The site on this target, a RusA family crossover junction endodeoxyribonuclease from Polycladomyces, poses a mixed chemical problem. A strand edge offers backbone hydrogen bonds that need a partner in precise register. Beside it, a helix presents small alanines, a bulky tryptophan and an acidic aspartate. A binder has to meet both surfaces at once.

The target sequence is MNRFTFTVAGRCVPAPRMTYRGKRSPKVLRYMSYRHDVAWAAKAAKVPRFDGPVAVKMDIYLLKYGKEGDIDNMQKIILDALNGIAWSDDRQVAEIHARKHYVTTPQKEQVQVTVTKYTPEKEVATG

The starting design, a 72-residue minibinder, is QEEEYEAIVMRVDGVVLLLRRVSPRKWTVDLDAERPVSERTLRRIVRRLKDQFGRIDVRRVSDDQLEIDVLQ

In silico complex, binder last:
Amino acid sequence: MNRFTFTVAGRCVPAPRMTYRGKRSPKVLRYMSYRHDVAWAAKAAKVPRFDGPVAVKMDIYLLKYGKEGDIDNMQKIILDALNGIAWSDDRQVAEIHARKHYVTTPQKEQVQVTVTKYTPEKEVATG
Amino acid sequence: QEEEYEAIVMRVDGVVLLLRRVSPRKWTVDLDAERPVSERTLRRIVRRLKDQFGRIDVRRVSDDQLEIDVLQ
């Protein structure tokens, strides 16, 4: 089974709420730039467009600050960036594992993503 | 039968680096910049690559591409 891993260095940018000014706010511009980097890393890692179910693992490395974004907003930018690259339909995403890790230096902030074909576990028969 | 594909995107001085693993200890680095990378920026890129991989040999293949060998 082929394994596709890519890393985007730097702090993960969580998806923003759209503002009155839309695409022009600095927060939205940072989000679009980061989303582009995620897409670029995925293409460079040769992530294919999968025909069937997909598993996505995300390891998010952050300096601990007093305030940080929620993990679901961080995984959303990654999944949004992969839509149209790794899958055509969000329903193909059958498994998501996302985890925060706290690091001590800015150079260690990153997101590591692994994309594979989803392999269902055997069901345990209970009777 | 199993193949592992790996890439890294990072930014140094506004230059986007696209790193791709081509063999267990060898990577290519594409530099995406609007203009030729200055000597100062190149030194910062090399420092950042050493931070990522530890000991490495760096070779410039072209104006916009480096190769690195990760040393043991």
């Amino acid at each position: 089974m082929n394994r596709f891993t890519f890393t985007v260095a730097g702090r993960c940018v969580p998806a923003p709420r759209m503002t009155y000014r839309g695409k022009r706010s600095p927060k939205v511009l940072r989000y679009m730039s980061y989303r582009h980097d995620v897409a670029w890393a995925a293409k460079a890692a040769k992530v294919p467009r999968f025909d069937g179910p997909v598993a996505v693992k995300m390891d998010i490395y952050l300096l601990k600050y007093g305030k940080e974004g929620d993990i679901d907003n961080m995984q959303k930018i990654i999944l949004d960036a992969l839509n149209g690259i790794a899958w055509s339909d969000d329903r193909q995403v059958a498994e998501i594992h996302a985890r925060k890790h706290y690091v001590t230096t800015p150079q260690k902030e990153q997101v590591q993503v692994t994309v594979t074909k989803y392999t269902p576990e055997k069901e345990v028969a209970t009777g | 039968q199993e193949e592992e594909y790996e890439a890294i995107v990072m930014r140094v001085d506004g230059v986007v680096l696209l790193l791709r693993r081509v063999s267990p200890r060898k990577w290519t680095v594409d530099l995406d910049a609007e203009r030729p990378v200055s000597e100062r920026t190149l030194r910062r890129i090399v420092r950042r690559l050493k931070d990522q991989f530890g000991r490495i040999d760096v070779r410039r293949v072209s104006d916009d591409q480096l190769e690195i060998d990760v040393l043991q």

The binder's first strand pairs with the target's from target Arg3 to Ala9, while side chains from its sheet face the helix around target Trp40. Each candidate carries edits to the binder and is compared with the current lead, initially the starting design. All structures and changes in binding here come from prediction, not from measurement.

## Candidate 1: positions 9 and 11

The edits are Val9 to Trp and Arg11 to Tyr. Val9 pairs with the target strand and touches target Asp37 and Ala41, while Arg11 hydrogen-bonds to target Ser33 and forms a salt bridge with Asp37. The candidate ranks far lower, and no reliable binding pose emerges. Tryptophan may be too large here, and tyrosine cannot supply the charge.

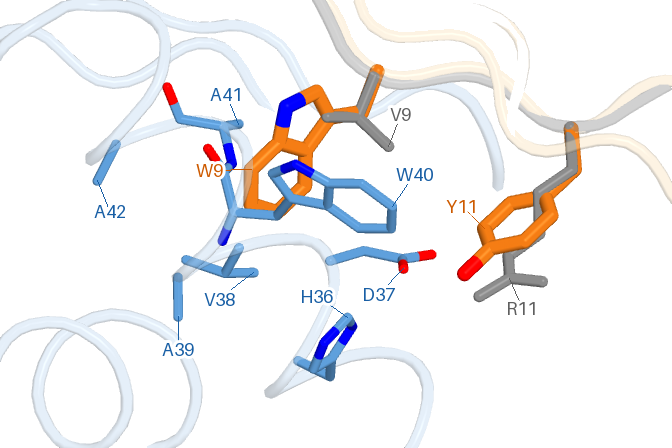
Val9 to Trp and Arg11 to Tyr, overlaid on the earlier pose near target Asp37, Trp40 and Ala41, with old side chains gray, new ones orange and target residues blue. Each close-up shows one of several predicted models, with close polar atoms joined by dashes; a bond that most other predictions lack is treated as absent in the text.

## Candidate 2: positions 2 and 52

Glu2 to Asp shortens a residue that touches target Met1 and forms a salt bridge with target Arg3. Gln52 to Phe replaces one that grazes target Gln110. Predicted affinity is essentially unchanged. Asp2 trades the salt bridge for a hydrogen bond to the Met1 backbone, and Phe52 rests against Gln110. The gains and losses may simply cancel.

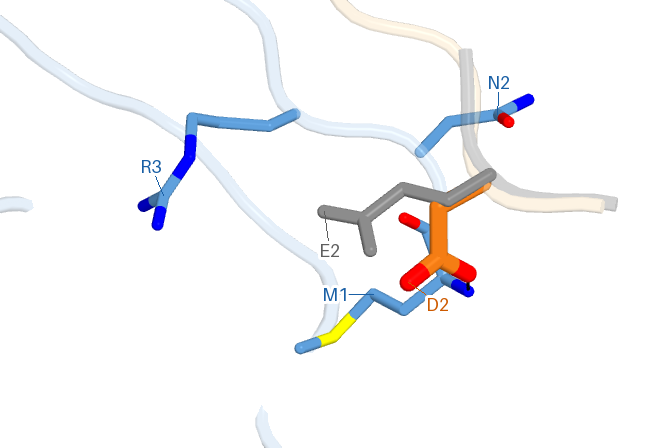
Glu2 to Asp beside target Met1, Asn2 and Arg3.

## Candidate 3: positions 1 and 3

This candidate combines Gln1 to Leu with Glu3 to Phe. Gln1 brushes target Met1 and Asn2, and the Glu3 backbone hydrogen-bonds to target Asn2 and Arg3. The pair is predicted to weaken binding. Neither new residue holds a contact, and binder Tyr5 loses its hold on target Arg3 and Phe4, suggesting that this end of the strand peels away.

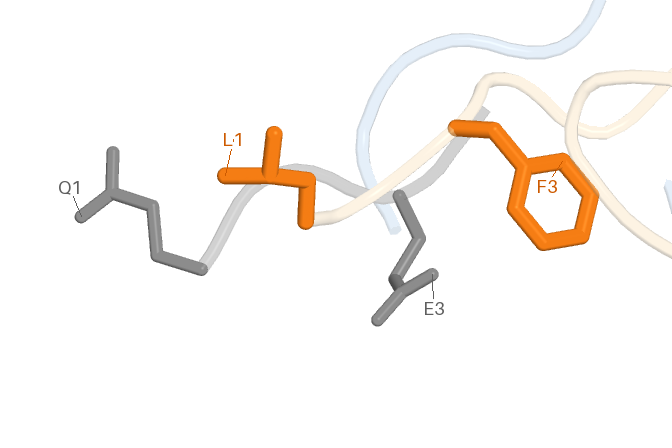
Glu3 to Phe and Gln1 to Leu, with the old binder overlaid on the new pose and no target residue near enough to draw.

## Candidate 4: positions 7 and 52

Ala7 to Tyr comes with Gln52 to Leu. Ala7 pairs with target Thr5 and Thr7 and nestles against target Ala44 and Ala45; Gln52 only skims target Gln110. Predicted affinity decreases sharply. Tyr7 still touches both alanines, but the pose shifts, its backbone bond to Thr5 disappears, and Leu52 makes no lasting contact. The ring probably needs more room than this spot allows.

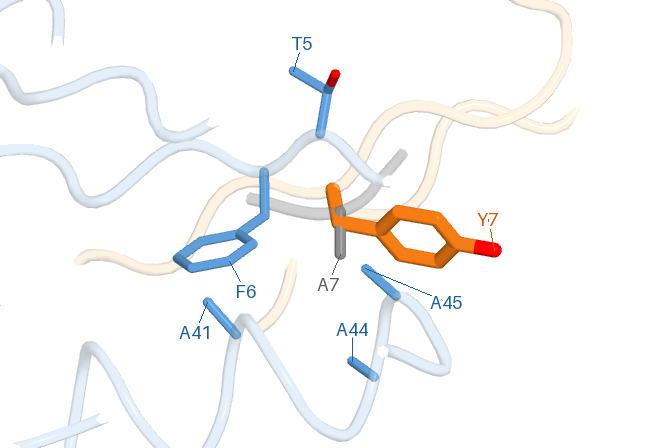
Ala7 to Tyr among target Thr5, Phe6, Ala41, Ala44 and Ala45.

## Candidate 5: positions 1 and 4

Here the edits are Gln1 to Leu, at the tip that brushes target Met1 and Asn2, and Glu4 to Gln, at a salt bridge with target Arg3. The candidate ranks lower. Gln4 still lies against Arg3 but has no charge to pair with it, and binder Glu3 loses its backbone bonds. That charge pair may help steady the strand's end.

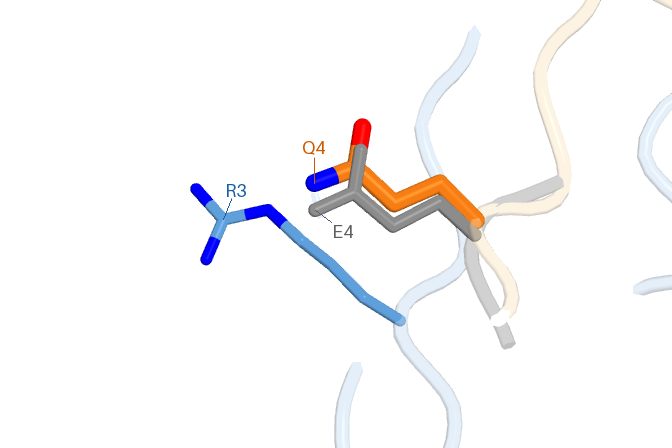
Glu4 to Gln next to target Arg3.

## Candidate 6: positions 5 and 20

Tyr5 to Trp enlarges a residue that pairs with the target strand and lies against target Phe4 and Lys46. Arg20 to Met alters a contact with target Ala44. Together they are predicted to weaken binding greatly, and the complex cannot be modelled with confidence. The larger ring may not fit, though either edit could be responsible.

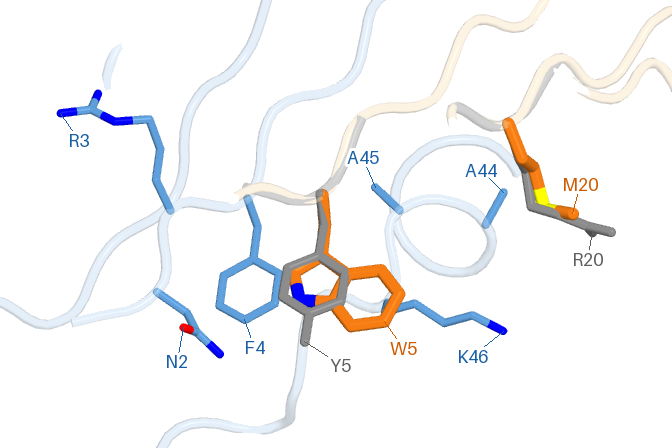
Tyr5 to Trp and Arg20 to Met near target Phe4, Ala44, Ala45 and Lys46.

## Candidate 7: positions 6 and 11

The edits are Glu6 to Pro and Arg11 to Ser. Glu6 rests on target Thr5, and Arg11 engages target Ser33 and Asp37. This candidate ranks far lower, with no dependable placement on the target. Proline lacks a backbone NH and tends to distort strands, while serine gives up the salt bridge, so both are plausible causes.

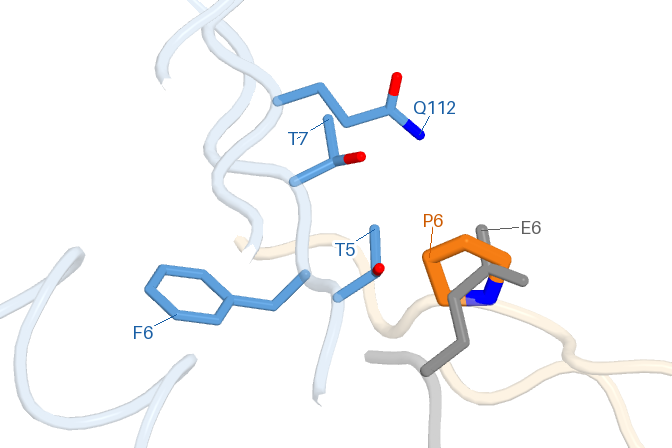
Glu6 to Pro near target Thr5, Phe6, Thr7 and Gln112.

## Candidate 8: positions 20 and 32

Arg20 to Val and Asp32 to Tyr change residues touching target Ala44 and Trp40, respectively. The ranking hardly moves. Val20 only just reaches Ala44, and Tyr32 keeps the contact with Trp40. These positions on the binder's second and third strands appear to allow quite different chemistry.

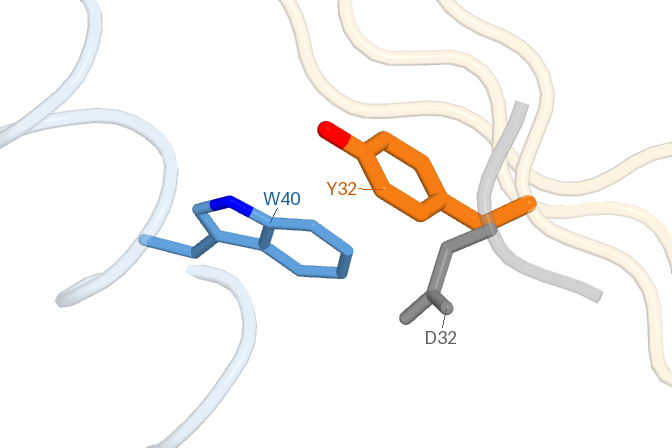
Asp32 to Tyr beside target Trp40.

## Candidate 9: positions 1 and 52

Gln1 to Trp and Gln52 to Thr replace residues with only glancing contacts, the first to target Met1 and Asn2, the second to target Gln110. Predicted affinity decreases. Trp1 remains just as peripheral, Thr52 loses touch, and binder Glu3 drops its backbone bond to Asn2. Such small contact changes do not clearly explain the result.

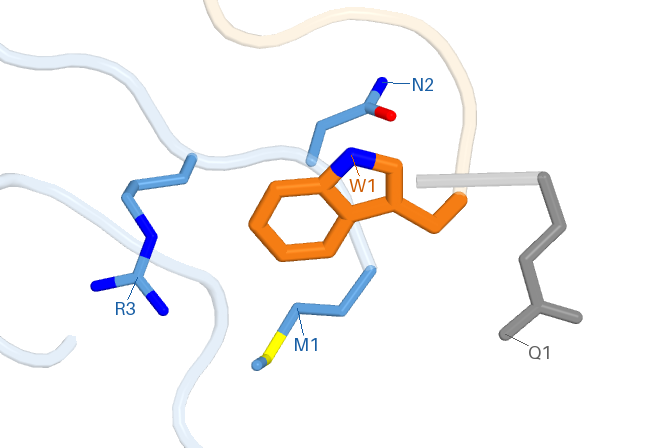
Gln1 to Trp near target Met1, Asn2 and Arg3.

## Candidate 10: positions 6 and 32

This candidate pairs Glu6 to Ser with Asp32 to Met, at the contacts with target Thr5 and Trp40. It ranks lower. Ser6 hydrogen-bonds to the Thr5 backbone, but Met32 does not stay on Trp40, and binder Glu3 and Glu4 lose contacts with target Arg3. New hydrogen bonds seem not to offset losses elsewhere.

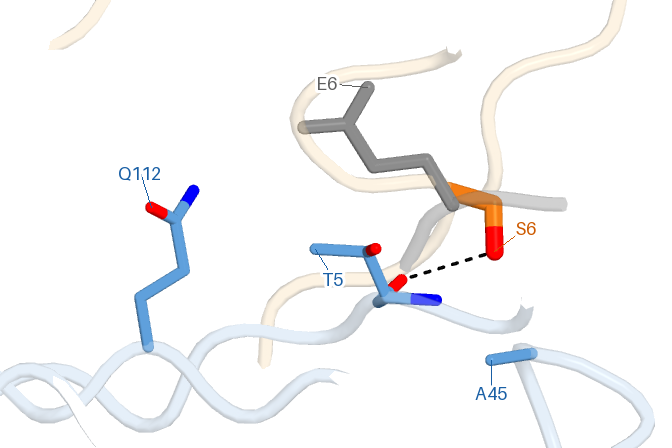
Glu6 to Ser with target Thr5, Ala45 and Gln112.

## Candidate 11: positions 18 and 51

Leu18 to Tyr changes a residue lying against target Trp40 and Ala44, and Asp51 to Gly removes a side chain that grazes target Gln107. Predicted affinity decreases steeply. Tyr18 touches only Trp40, Gly51 has no lasting partner, and contacts along the binder's first strand are lost. The ring may crowd the target helix, and glycine may loosen the binder's own helix.

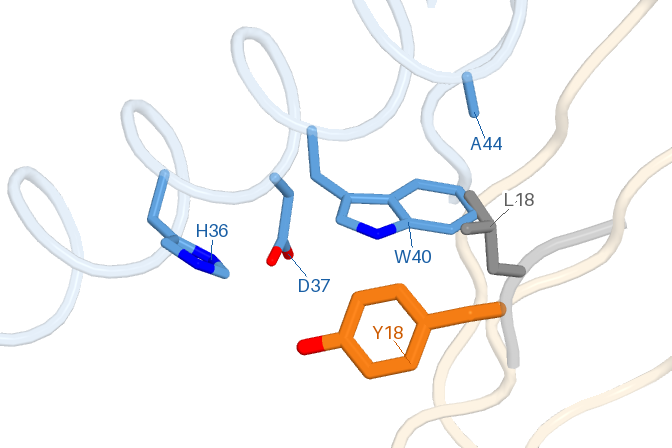
Leu18 to Tyr facing target His36, Asp37, Trp40 and Ala44.

## Candidate 12: positions 6 and 18

The edits are Glu6 to Asp, at the contact with target Thr5, and Leu18 to Phe, at the contact with target Trp40 and Ala44. The candidate ranks far lower. Asp6 scarcely reaches Thr5, Phe18 keeps only Trp40, and binder Glu3 loses its backbone bonds. Both aromatic rings at position 18 accompany large drops, suggesting a poor fit, although neither is tested alone.

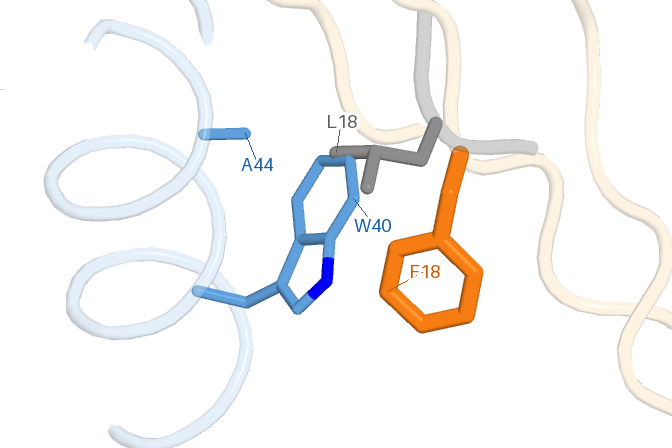
Leu18 to Phe beside target Trp40 and Ala44.

## Candidate 13: positions 2 and 48

Glu2 to Tyr replaces a residue that touches target Met1 and pairs its charge with target Arg3. Arg48 to Ala trims one that skims target Ala9 and Gln107. The edits are predicted to weaken binding. Tyr2 lies against Met1 and Arg3, Ala48 falls out of contact, and binder Glu3 loses its bond to target Asn2. The missing salt bridge is an incomplete explanation, since candidate 2 loses it without a net cost.

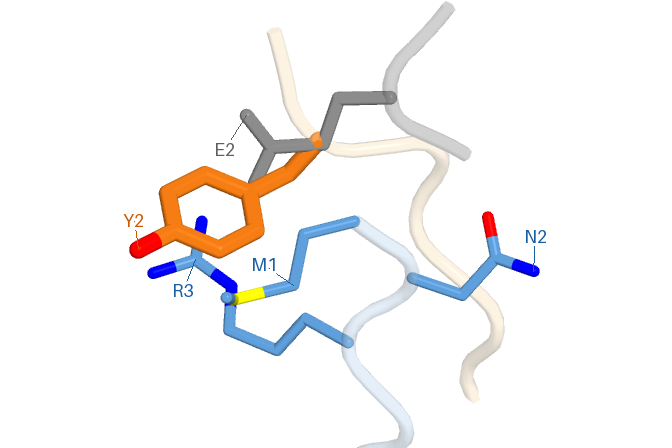
Glu2 to Tyr against target Met1, Asn2 and Arg3.

## Candidate 14: positions 1 and 5

Gln1 to Arg is combined with Tyr5 to Lys. Gln1 brushes target Met1 and Asn2; Tyr5 pairs with target Arg3 and Thr5 and touches target Phe4 and Lys46. Predicted affinity decreases. Arg1 finds no stable partner, and Lys5 keeps Phe4 and Thr5 but loses Arg3 and Lys46. Repulsion between the lysines may contribute.

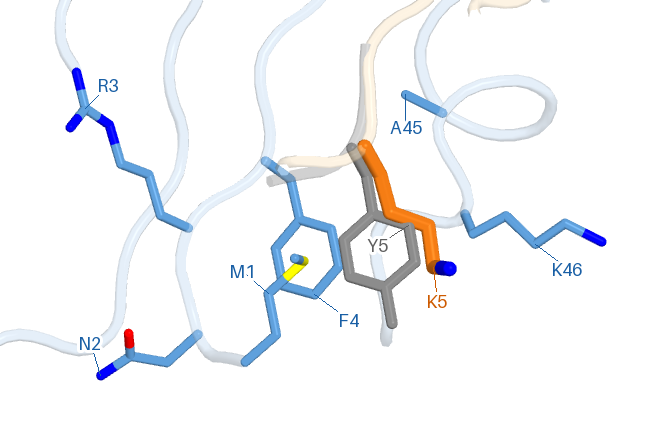
Tyr5 to Lys near target Arg3, Phe4, Ala45 and Lys46.

## Candidate 15: positions 2 and 32

Glu2 to Asp and Asp32 to Tyr now appear together, changing the contacts with target Met1 and Arg3 and with target Trp40. The candidate ranks about level with the current lead, still the starting design. Asp2 again bonds to the Met1 backbone and Tyr32 again meets Trp40. Both edits look close to neutral.

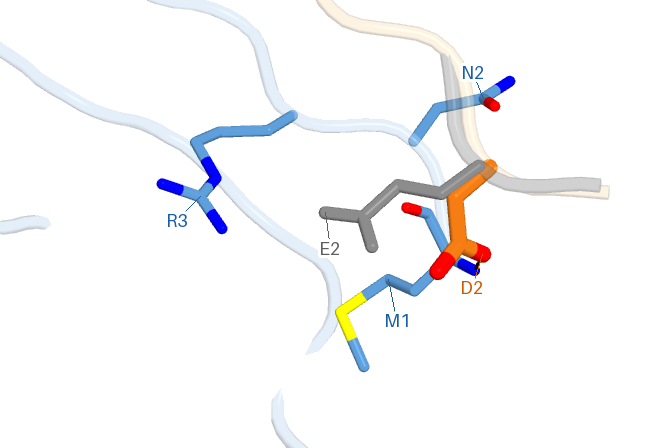
Glu2 to Asp with target Met1, Asn2 and Arg3.

## Candidate 16: positions 3 and 18

The edits are Glu3 to Lys and Leu18 to Ile. Glu3 bonds through its backbone to target Asn2 and Arg3, and Leu18 touches target Trp40 and Ala44. The pair is predicted to strengthen binding, and this candidate becomes the current lead.

Lys3 preserves the backbone bonds, while Ile18 touches only Trp40, so losing Ala44 cannot by itself explain the aromatic results. Binder Val9 now reaches Trp40, but it also does so in several lower-ranked candidates. The contacts leave the gain unexplained. Isoleucine's preference for strands may help, as may having fewer neighboring negative charges.

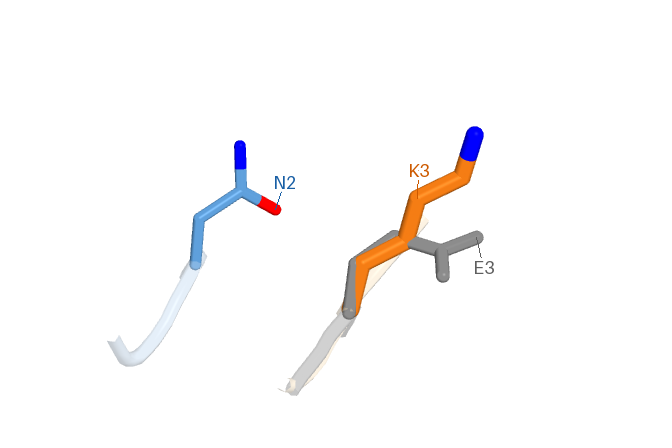
Glu3 to Lys beside target Asn2.

## Candidate 17: positions 2 and 9

Glu2 to Asp and Val9 to Leu are made in the new lead. There, Glu2 touches only target Met1, and Val9 pairs with target Thr7 and Ala9 while touching target Asp37, Trp40 and Ala41. Predicted affinity increases, so both edits join Lys3 and Ile18 in the current lead.

Asp2 adds a hydrogen bond to the Met1 backbone. Leu9 keeps the strand pairing and the Asp37 and Trp40 contacts but leaves Ala41. Its longer aliphatic chain may fit the tryptophan better. Asp2 looked neutral earlier, which points toward Leu9, but here it has no salt bridge to sacrifice and could also contribute.

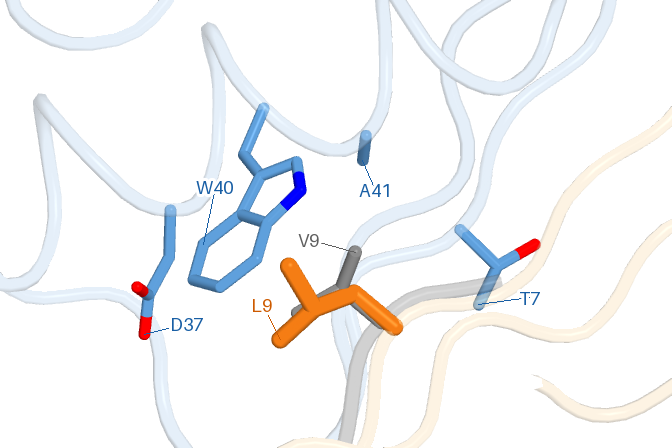
Val9 to Leu among target Thr7, Asp37, Trp40 and Ala41.

## Candidate 18: positions 6 and 8

Glu6 to Lys and Ile8 to His change residues resting on target Thr5 and Thr7. The candidate ranks far below the current lead. His8 keeps its contact and adds a hydrogen bond to Thr7, but Lys6 only grazes Thr5, and binder Lys3 loses its bond to target Asn2. The polar gain probably cannot replace the fit of the original side chains.

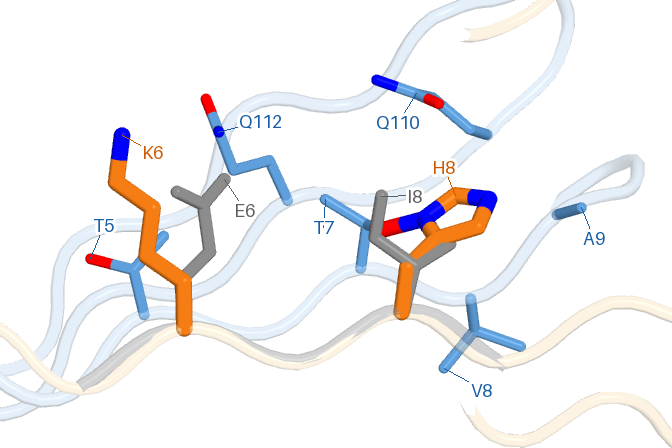
Ile8 to His and Glu6 to Lys near target Thr5, Thr7, Gln110 and Gln112.

## Candidate 19: positions 7 and 8

The edits are Ala7 to Asn and Ile8 to Ala. Ala7 pairs with the target strand and sits against target Ala44 and Ala45, while Ile8 covers target Thr7. Predicted affinity decreases greatly, and the prediction yields no trustworthy pose. Asparagine likely brings unwelcome bulk and polarity to a tight spot, while alanine removes much of the surface facing Thr7.

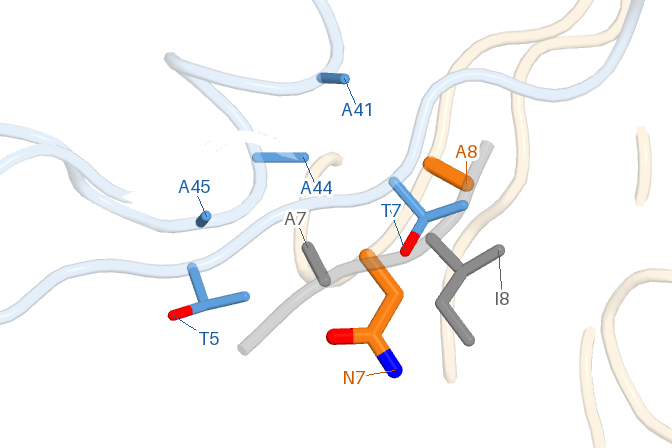
Ala7 to Asn and Ile8 to Ala near target Thr5, Thr7, Ala41, Ala44 and Ala45.

## What this target wants

The best design is candidate 17, carrying Glu2 to Asp, Glu3 to Lys, Val9 to Leu and Leu18 to Ile. It ranks far higher than the starting design, and its interface is predicted with confidence.

Its sequence is QDKEYEAILMRVDGVVLILRRVSPRKWTVDLDAERPVSERTLRRIVRRLKDQFGRIDVRRVSDDQLEIDVLQ

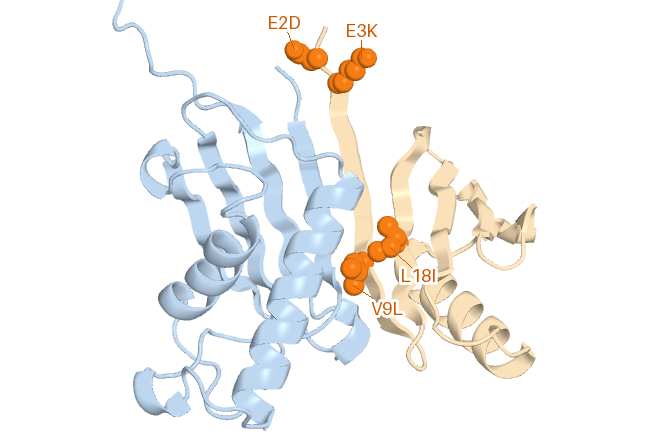
The whole final complex, with the target pale blue, the binder pale orange and side chains that differ from the start as orange spheres.

The predictions favor unbroken strand pairing, with binder positions 3, 5, 7 and 9 bonded to the backbone of target Arg3, Thr5, Thr7 and Ala9. Loosening at position 3 recurs among lower-ranked candidates. Along this strand they favor tyrosine at 5 against target Phe4 and Lys46, glutamate at 6 and isoleucine at 8 over the target threonines, and a small alanine at 7 against target Ala44 and Ala45.

At the target helix, they favor medium-sized aliphatic side chains around Trp40, namely binder Leu9 and Ile18 alongside the unchanged Val16, with binder Arg11 supplying a positive charge for target Asp37. Binder positions 2, 20 and 32 accept some substitutions, and edits to the binder's own helix bring no evident gain.

The changes to avoid appear to be aromatic rings at 7, 9 or 18, tryptophan or lysine at 5, proline in the pairing strand, and the loss of Ile8 or Arg11. Because every candidate carries paired edits, these preferences for single positions remain inferences.